Interviewer: The target is ParE, a plasmid stabilization system protein from Verrucomicrobiales: MSSFELTYLADQDLEGIALYTLERWDEDQADKYLSAFDTHFEEIAEGYLHTRSFFKHRDDVRFSKCQKHVVFHLVREDEPPLILAVFHESMELMSRLKNRLEELD

The starting binder is a nanobody: QVKLEESGGGLVQAGGSLRLSCAASGSTSNIKPMGWFRQAPGKEREFVADIYLIDDSTYYADSVKGRFTIYRDNYKNTVYLQMNSLKPEDTAVYYCNAEVILYGKEYWGQGTQVTVSS

Backbone model:
Amino acid sequence: MSSFELTYLADQDLEGIALYTLERWDEDQADKYLSAFDTHFEEIAEGYLHTRSFFKHRDDVRFSKCQKHVVFHLVREDEPPLILAVFHESMELMSRLKNRLEELD
Amino acid sequence: QVKLEESGGGLVQAGGSLRLSCAASGSTSNIKPMGWFRQAPGKEREFVADIYLIDDSTYYADSVKGRFTIYRDNYKNTVYLQMNSLKPEDTAVYYCNAEVILYGKEYWGQGTQVTVSS
Repeated sequence: MSSFELTYLADQDLEGIALYTLERWDEDQADKYLSAFDTHFEEIAEGYLHTRSFFKHRDDVRFSKCQKHVVFHLVREDEPPLILAVFHESMELMSRLKNRLEELD
Repeated sequence: QVKLEESGGGLVQAGGSLRLSCAASGSTSNIKPMGWFRQAPGKEREFVADIYLIDDSTYYADSVKGRFTIYRDNYKNTVYLQMNSLKPEDTAVYYCNAEVILYGKEYWGQGTQVTVSS
């Protein structure tokens, strides 16, 4: 049983980041940047990472920053946390997140 | 760089209604919620209501529930506060507020006076 899960689109986010970093950086730097996400997701799953609630009145949709990216996840009862999105901080975060939340319905 | 402009305040008799407007301009794409706070003379600024722009979910202070309604116009980056059954205790300067994700910045309007006479 995984400590966390990714949506299909979150996995696609990571694939895009991997392609970008491997094209622009040496392999060692790219590997460090990419592996930080795995560590970050594990920390989310263990509950030790300080994450912020997106909504004032509900605690399930949360976000945190990993390097230059913002990680959005969903806390679920009796299931691993679900990584919804990994967006570069310069993106239009609200419109992108809206699409990801609509897919959960 | 978000600018907020309130309008719609004024003088009204107890039991009456007013609608406040707040128009947001500038770099508005990452605004998380917009809402209203109020401050009566000699009191601290208090939360009234907010709306999350991603899904239109709304939240109200207990003192205004059932009397006030917050909603928005998708076309104009404008949030409204419909205030019904107004009481003298609602007399205050009402401030529009917006919070941008990531940088923790809050933006405030200049305020609009609401006065409810008995």

Where do they meet?

Designer: At a hydrophobic patch formed by target strand residues F63, V70 and F72 and helix residues L93, M94 and L97, flanked by loops at R52 to H57 and around E92. The structures and binding effects here are all computed, not measured. Numbering runs sequentially along each chain, without an antibody scheme, and swaps always refer to the binder.

Interviewer: What does S29->A + I54->V do?

Designer: S29, in CDR1, grazes target E92 and M94, while I54, in CDR2, packs on target F54, F55, L97 and K98. The variant is expected to be a stronger binder and becomes the running best. A29 settles against E92, and V54 keeps the old contacts and adds target L101. Smaller nonpolar side chains may fit more snugly, though either swap could be responsible.

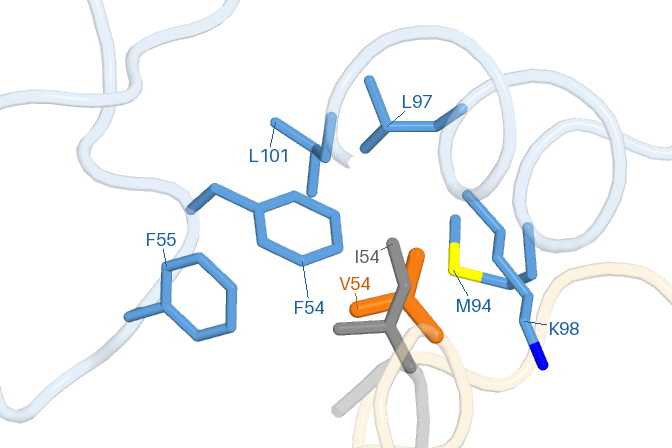
I54->V near target F54, F55, L97 and L101, with the old side chain gray, the new one orange and target residues blue. Only one of the repeated predictions is pictured each time, with dashes for its possible hydrogen bonds; the description keeps to bonds found in a majority of the models.

Interviewer: And V54->G + L102->Q?

Designer: V54 fills that hydrophobic spot. L102, in CDR3, lies against target V70, E89 and L93, its backbone bonding to target R52. This is a large predicted loss, with no reliable pose. Glycine removes a side chain and glutamine makes one polar, so both could weaken nonpolar packing.

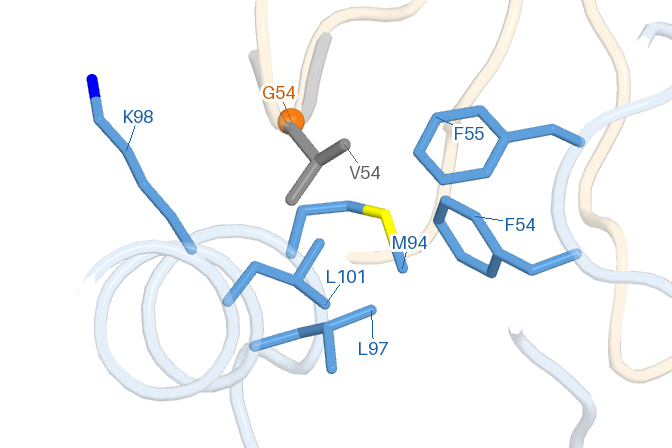
V54->G overlaid on the earlier pose, near target F54, F55 and L97.

Interviewer: What about K32->P + D50->G?

Designer: K32, in CDR1, rests on target F54 and hydrogen-bonds to its backbone. D50, in CDR2, forms a salt bridge with target K56. The variant is expected to be a much weaker binder, and its placement is uncertain. Proline may distort the loop, and glycine cannot pair with a charge.

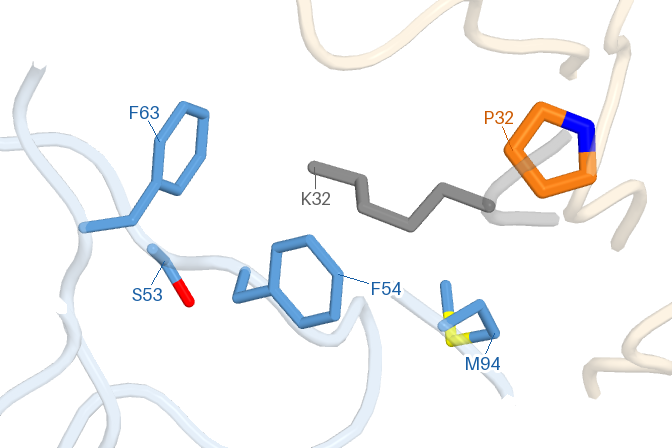
K32->P beside target S53, F54 and F63.

Interviewer: How does D55->S + Y103->F fare?

Designer: D55, in CDR2, leans on target F55, and Y103, in CDR3, hydrogen-bonds to target K65 and E89. A large loss is predicted, without a dependable pose. Serine is shorter and phenylalanine lacks the hydroxyl, but that doesn't establish that either original contact is needed.

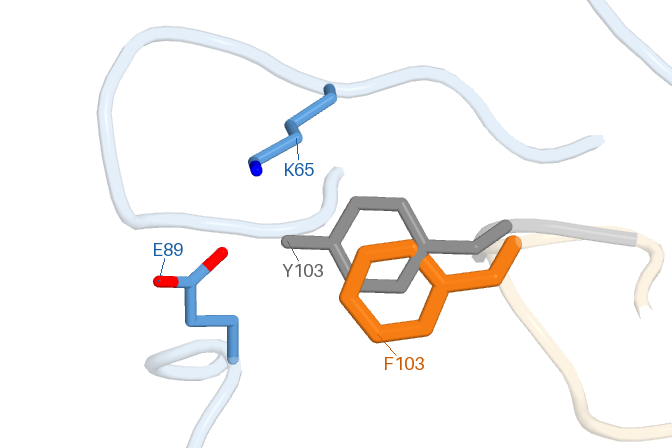
Y103->F overlaid on the earlier pose, near target K65 and E89.

Interviewer: Take N30->Y + Y52->H.

Designer: N30, in CDR1, hydrogen-bonds to the backbone of target M91 and L93 and packs on L93. Y52, in CDR2, covers target F54 and F55 and bonds to the K56 backbone. The pair brings a large predicted loss and no trustworthy arrangement. Tyrosine probably cannot mimic the compact amide, and histidine offers less aromatic surface.

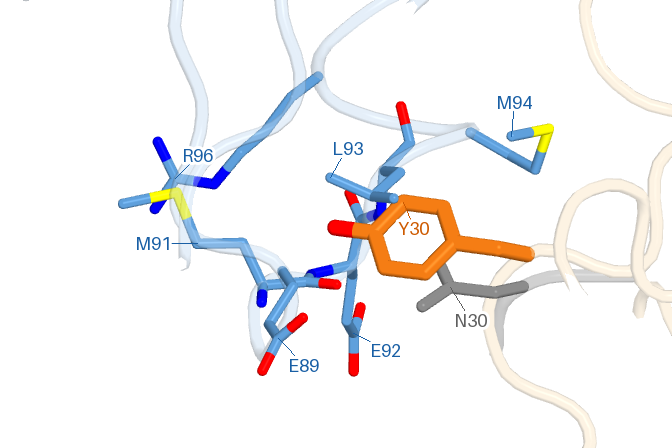
N30->Y overlaid on the earlier pose, near target M91, E92 and L93.

Interviewer: What happens with N30->L + I101->W?

Designer: N30 holds those backbone bonds, and I101, in CDR3, nestles among target F54, F63, F72 and M94. Expect a far weaker binder, whose position is unresolved. Leucine's side chain cannot hydrogen-bond, and tryptophan may overfill the hollow.

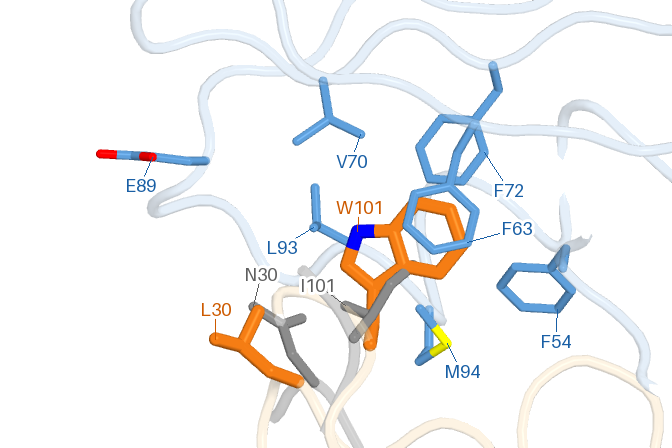
N30->L + I101->W overlaid on the earlier pose, near target F54, F63, F72 and L93.

Interviewer: And I31->V + D50->T?

Designer: I31, in CDR1, only brushes target M94, while D50 pairs with target K56. The predicted loss is large, and no clear pose emerges. Removing the salt bridge is a plausible cause, although I31 could help shape its loop.

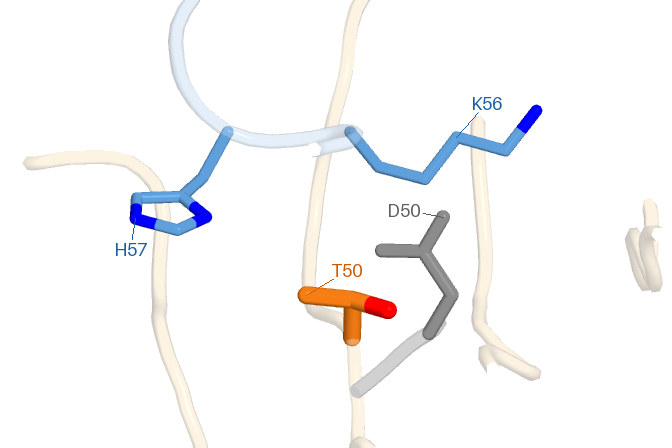
D50->T beside target K56 and H57.

Interviewer: What of D55->N + Y103->D?

Designer: D55 starts out against target F55, and Y103 bonded to target K65 and E89. This is a predicted gain, and the variant becomes the running best. N55 only skims F55, and D103 makes no lasting target contact. The contacts don't explain the gain, but the tyrosine's hydrogen bonds appear dispensable.

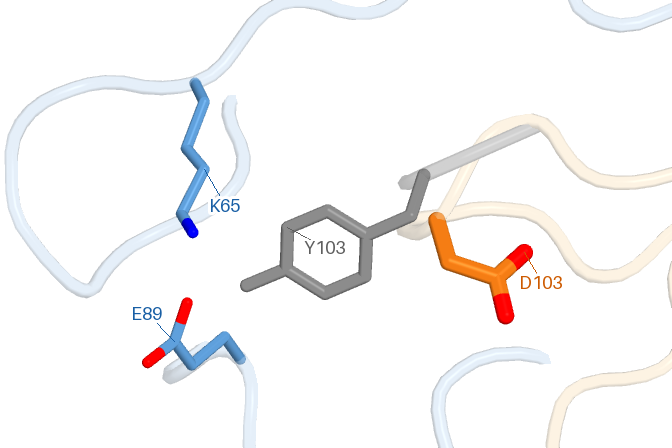
Y103->D near target K65 and E89.

Interviewer: How about I31->T + G104->F?

Designer: Both touch the target lightly, I31 at M94 and G104, in CDR3, at R52. The variant is expected to be a much weaker binder, with no convincing pose. Such faint contacts explain little. Threonine may disturb CDR1's packing, or phenylalanine may not fit where glycine does.

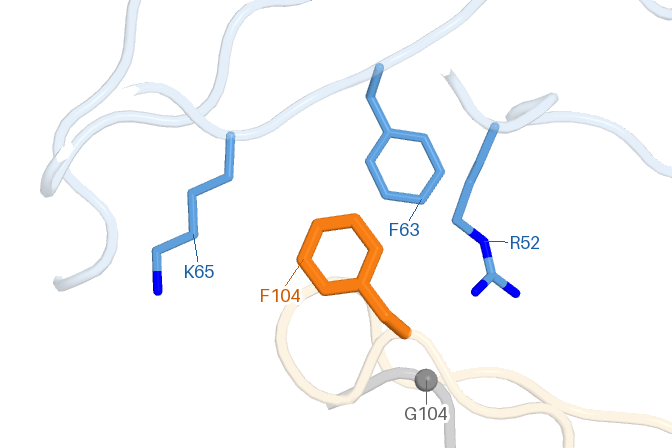
G104->F near target R52, F63 and K65.

Interviewer: What does D50->L + Y52->E do?

Designer: D50 here bridges to target K56 and both bonds to and packs on target H57. Y52 covers target F54 and F55 and bonds to the K56 backbone. The result is a large predicted loss. L50 merely rests on K56. E52 keeps F55 and the backbone bond but loses F54, and binder V54 loses target M94. Binder E99 picks up a salt bridge to K56, apparently too little to offset the lost packing and polar contacts.

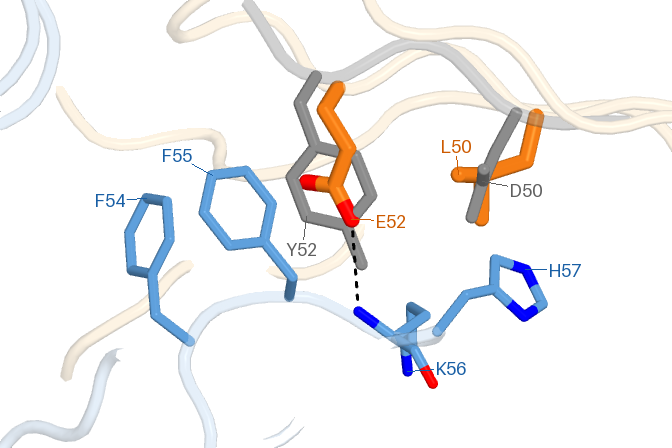
D50->L + Y52->E beside target F54, F55, K56 and H57.

Interviewer: And N55->D + L102->D?

Designer: N55 skims target F55, and L102 packs on target V70, E89 and L93. This one is expected to be a weaker binder. D55 regains its packing on F55, but D102 has no stable contact. A carboxylate likely suits neither the nonpolar surface nor the acidic E89, though the swap at 55 may contribute.

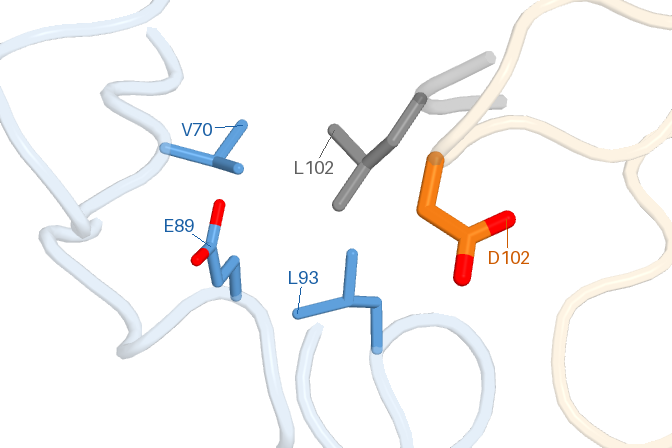
L102->D near target V70, E89 and L93.

Interviewer: What about N30->V + S57->W?

Designer: N30 bonds to the backbone of target M91 and L93, and S57, in CDR2, grazes target F55. They give a large predicted loss and leave the pose in doubt. As with the earlier replacements at 30, the amide is gone, which may be the common cause. Tryptophan could also crowd the edge.

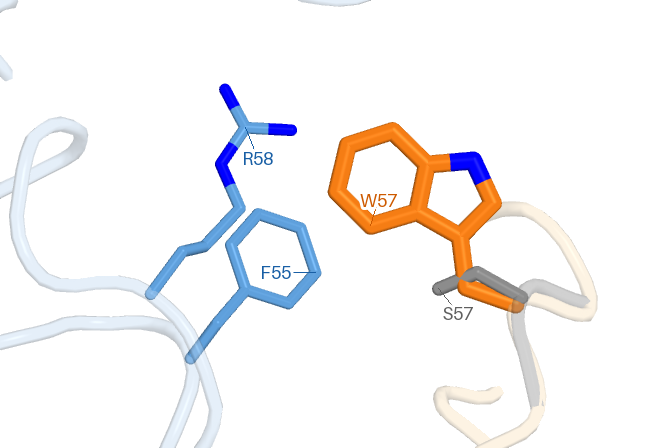
S57->W overlaid on the earlier pose, near target F55 and R58.

Interviewer: How does L53->M + K105->R fare?

Designer: Neither L53, in CDR2, nor K105, in CDR3, touches the target consistently. The variant is expected to be a stronger binder and takes over as the running best. M53 just reaches target M94, while R105 still has no steady partner. Flexible methionine may fit the rim better, but so slight a contact hardly explains the gain.

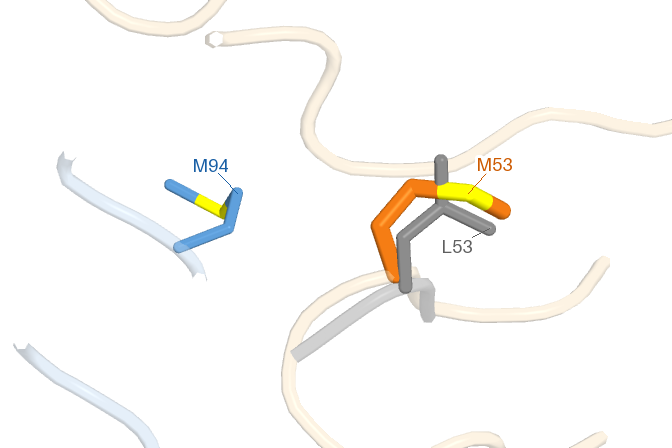
L53->M near target M94.

Interviewer: Take V54->T + Y59->L.

Designer: V54 sits among target F54, F55, M94, L97, K98 and L101, and Y59, in CDR2, lies against target H57. A large predicted loss follows, with no reliable placement. Threonine matches valine's shape but brings a hydroxyl into greasy surroundings, and leucine gives up the ring beside H57. Either could hurt.

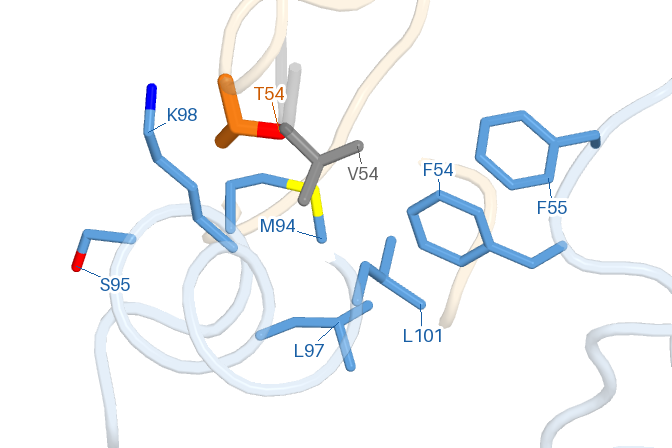
V54->T overlaid on the earlier pose, near target F54, F55, M94 and L97.

Interviewer: And N55->S + E99->G?

Designer: N55 lightly touches target F55, and E99, in CDR3, forms a salt bridge with target R52. The variant is expected to be a far weaker binder, and its pose is unsettled. Glycine drops the charge pair and may loosen the loop. Still, both variants with serine at 55 fare poorly, so that swap may share the blame.

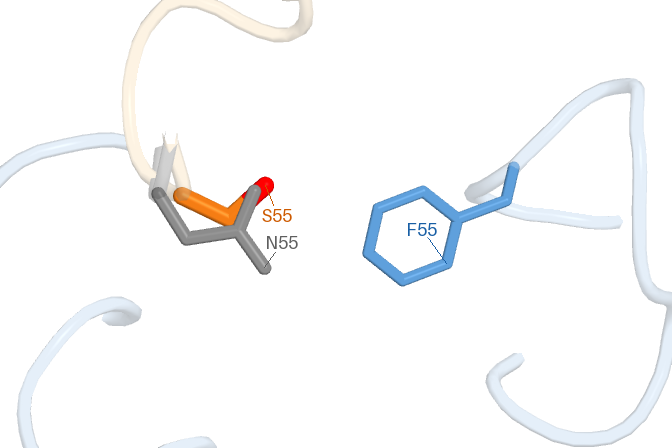
N55->S overlaid on the earlier pose, near target F55.

Interviewer: What does I31->K + Y59->F do?

Designer: I31 brushes target M94, and Y59 packs on target H57. It is a large predicted loss, without a credible pose. Phenylalanine keeps the ring, so suspicion falls on a charge at 31 or the missing hydroxyl at 59. Every variant altering either position loses in the predictions, but always with a second swap present.

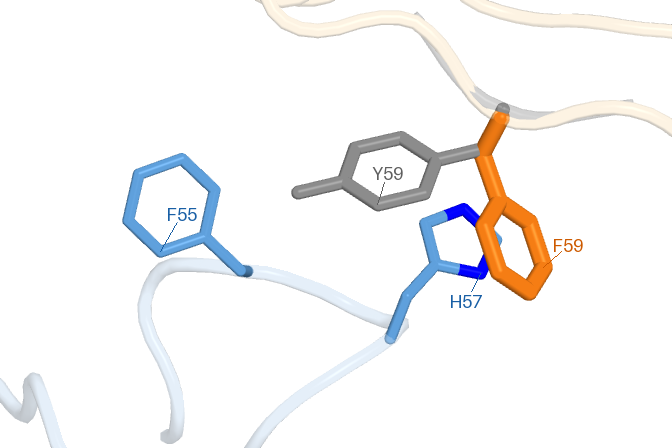
Y59->F overlaid on the earlier pose, near target F55 and H57.

Interviewer: Which design comes out best overall?

Designer: The one carrying S29->A + I54->V, D55->N + Y103->D and L53->M + K105->R. It is expected to be a much stronger binder than the start, and its modelled interface is confident.

Its sequence is: QVKLEESGGGLVQAGGSLRLSCAASGSTANIKPMGWFRQAPGKEREFVADIYMVNDSTYYADSVKGRFTIYRDNYKNTVYLQMNSLKPEDTAVYYCNAEVILDGREYWGQGTQVTVSS

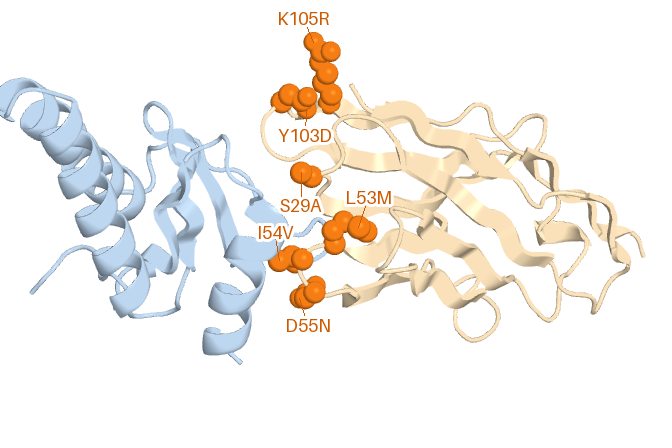
The whole final complex, with the target pale blue, the binder pale orange and side chains that differ from the start as orange spheres.

Interviewer: What does this target want from a binder?

Designer: The predictions favor modestly sized nonpolar side chains on the hydrophobic patch: V54 against target F54, F55, M94, L97 and L101, I101 among target F54, F63 and F72, and L102 on target V70 and L93. They favor aromatic rings along the target's loop, with Y52 on its F54 and F55, and Y59 and framework F47 on its H57.

Around that core, they favor acidic D50 and E99 opposite target K56 and R52, N30's amide toward the backbone of target M91 and L93, and K32 toward the backbone of target S53 and F54.

The predicted gains come from a small trim at 54 and from changes around the rim. The predictions argue against polar groups or extra bulk in the hydrophobic core, against removing the salt bridges or backbone bonds, and against assuming that a lightly touching residue such as I31 is free to change. Because the swaps all come in pairs, each single-position preference remains an inference.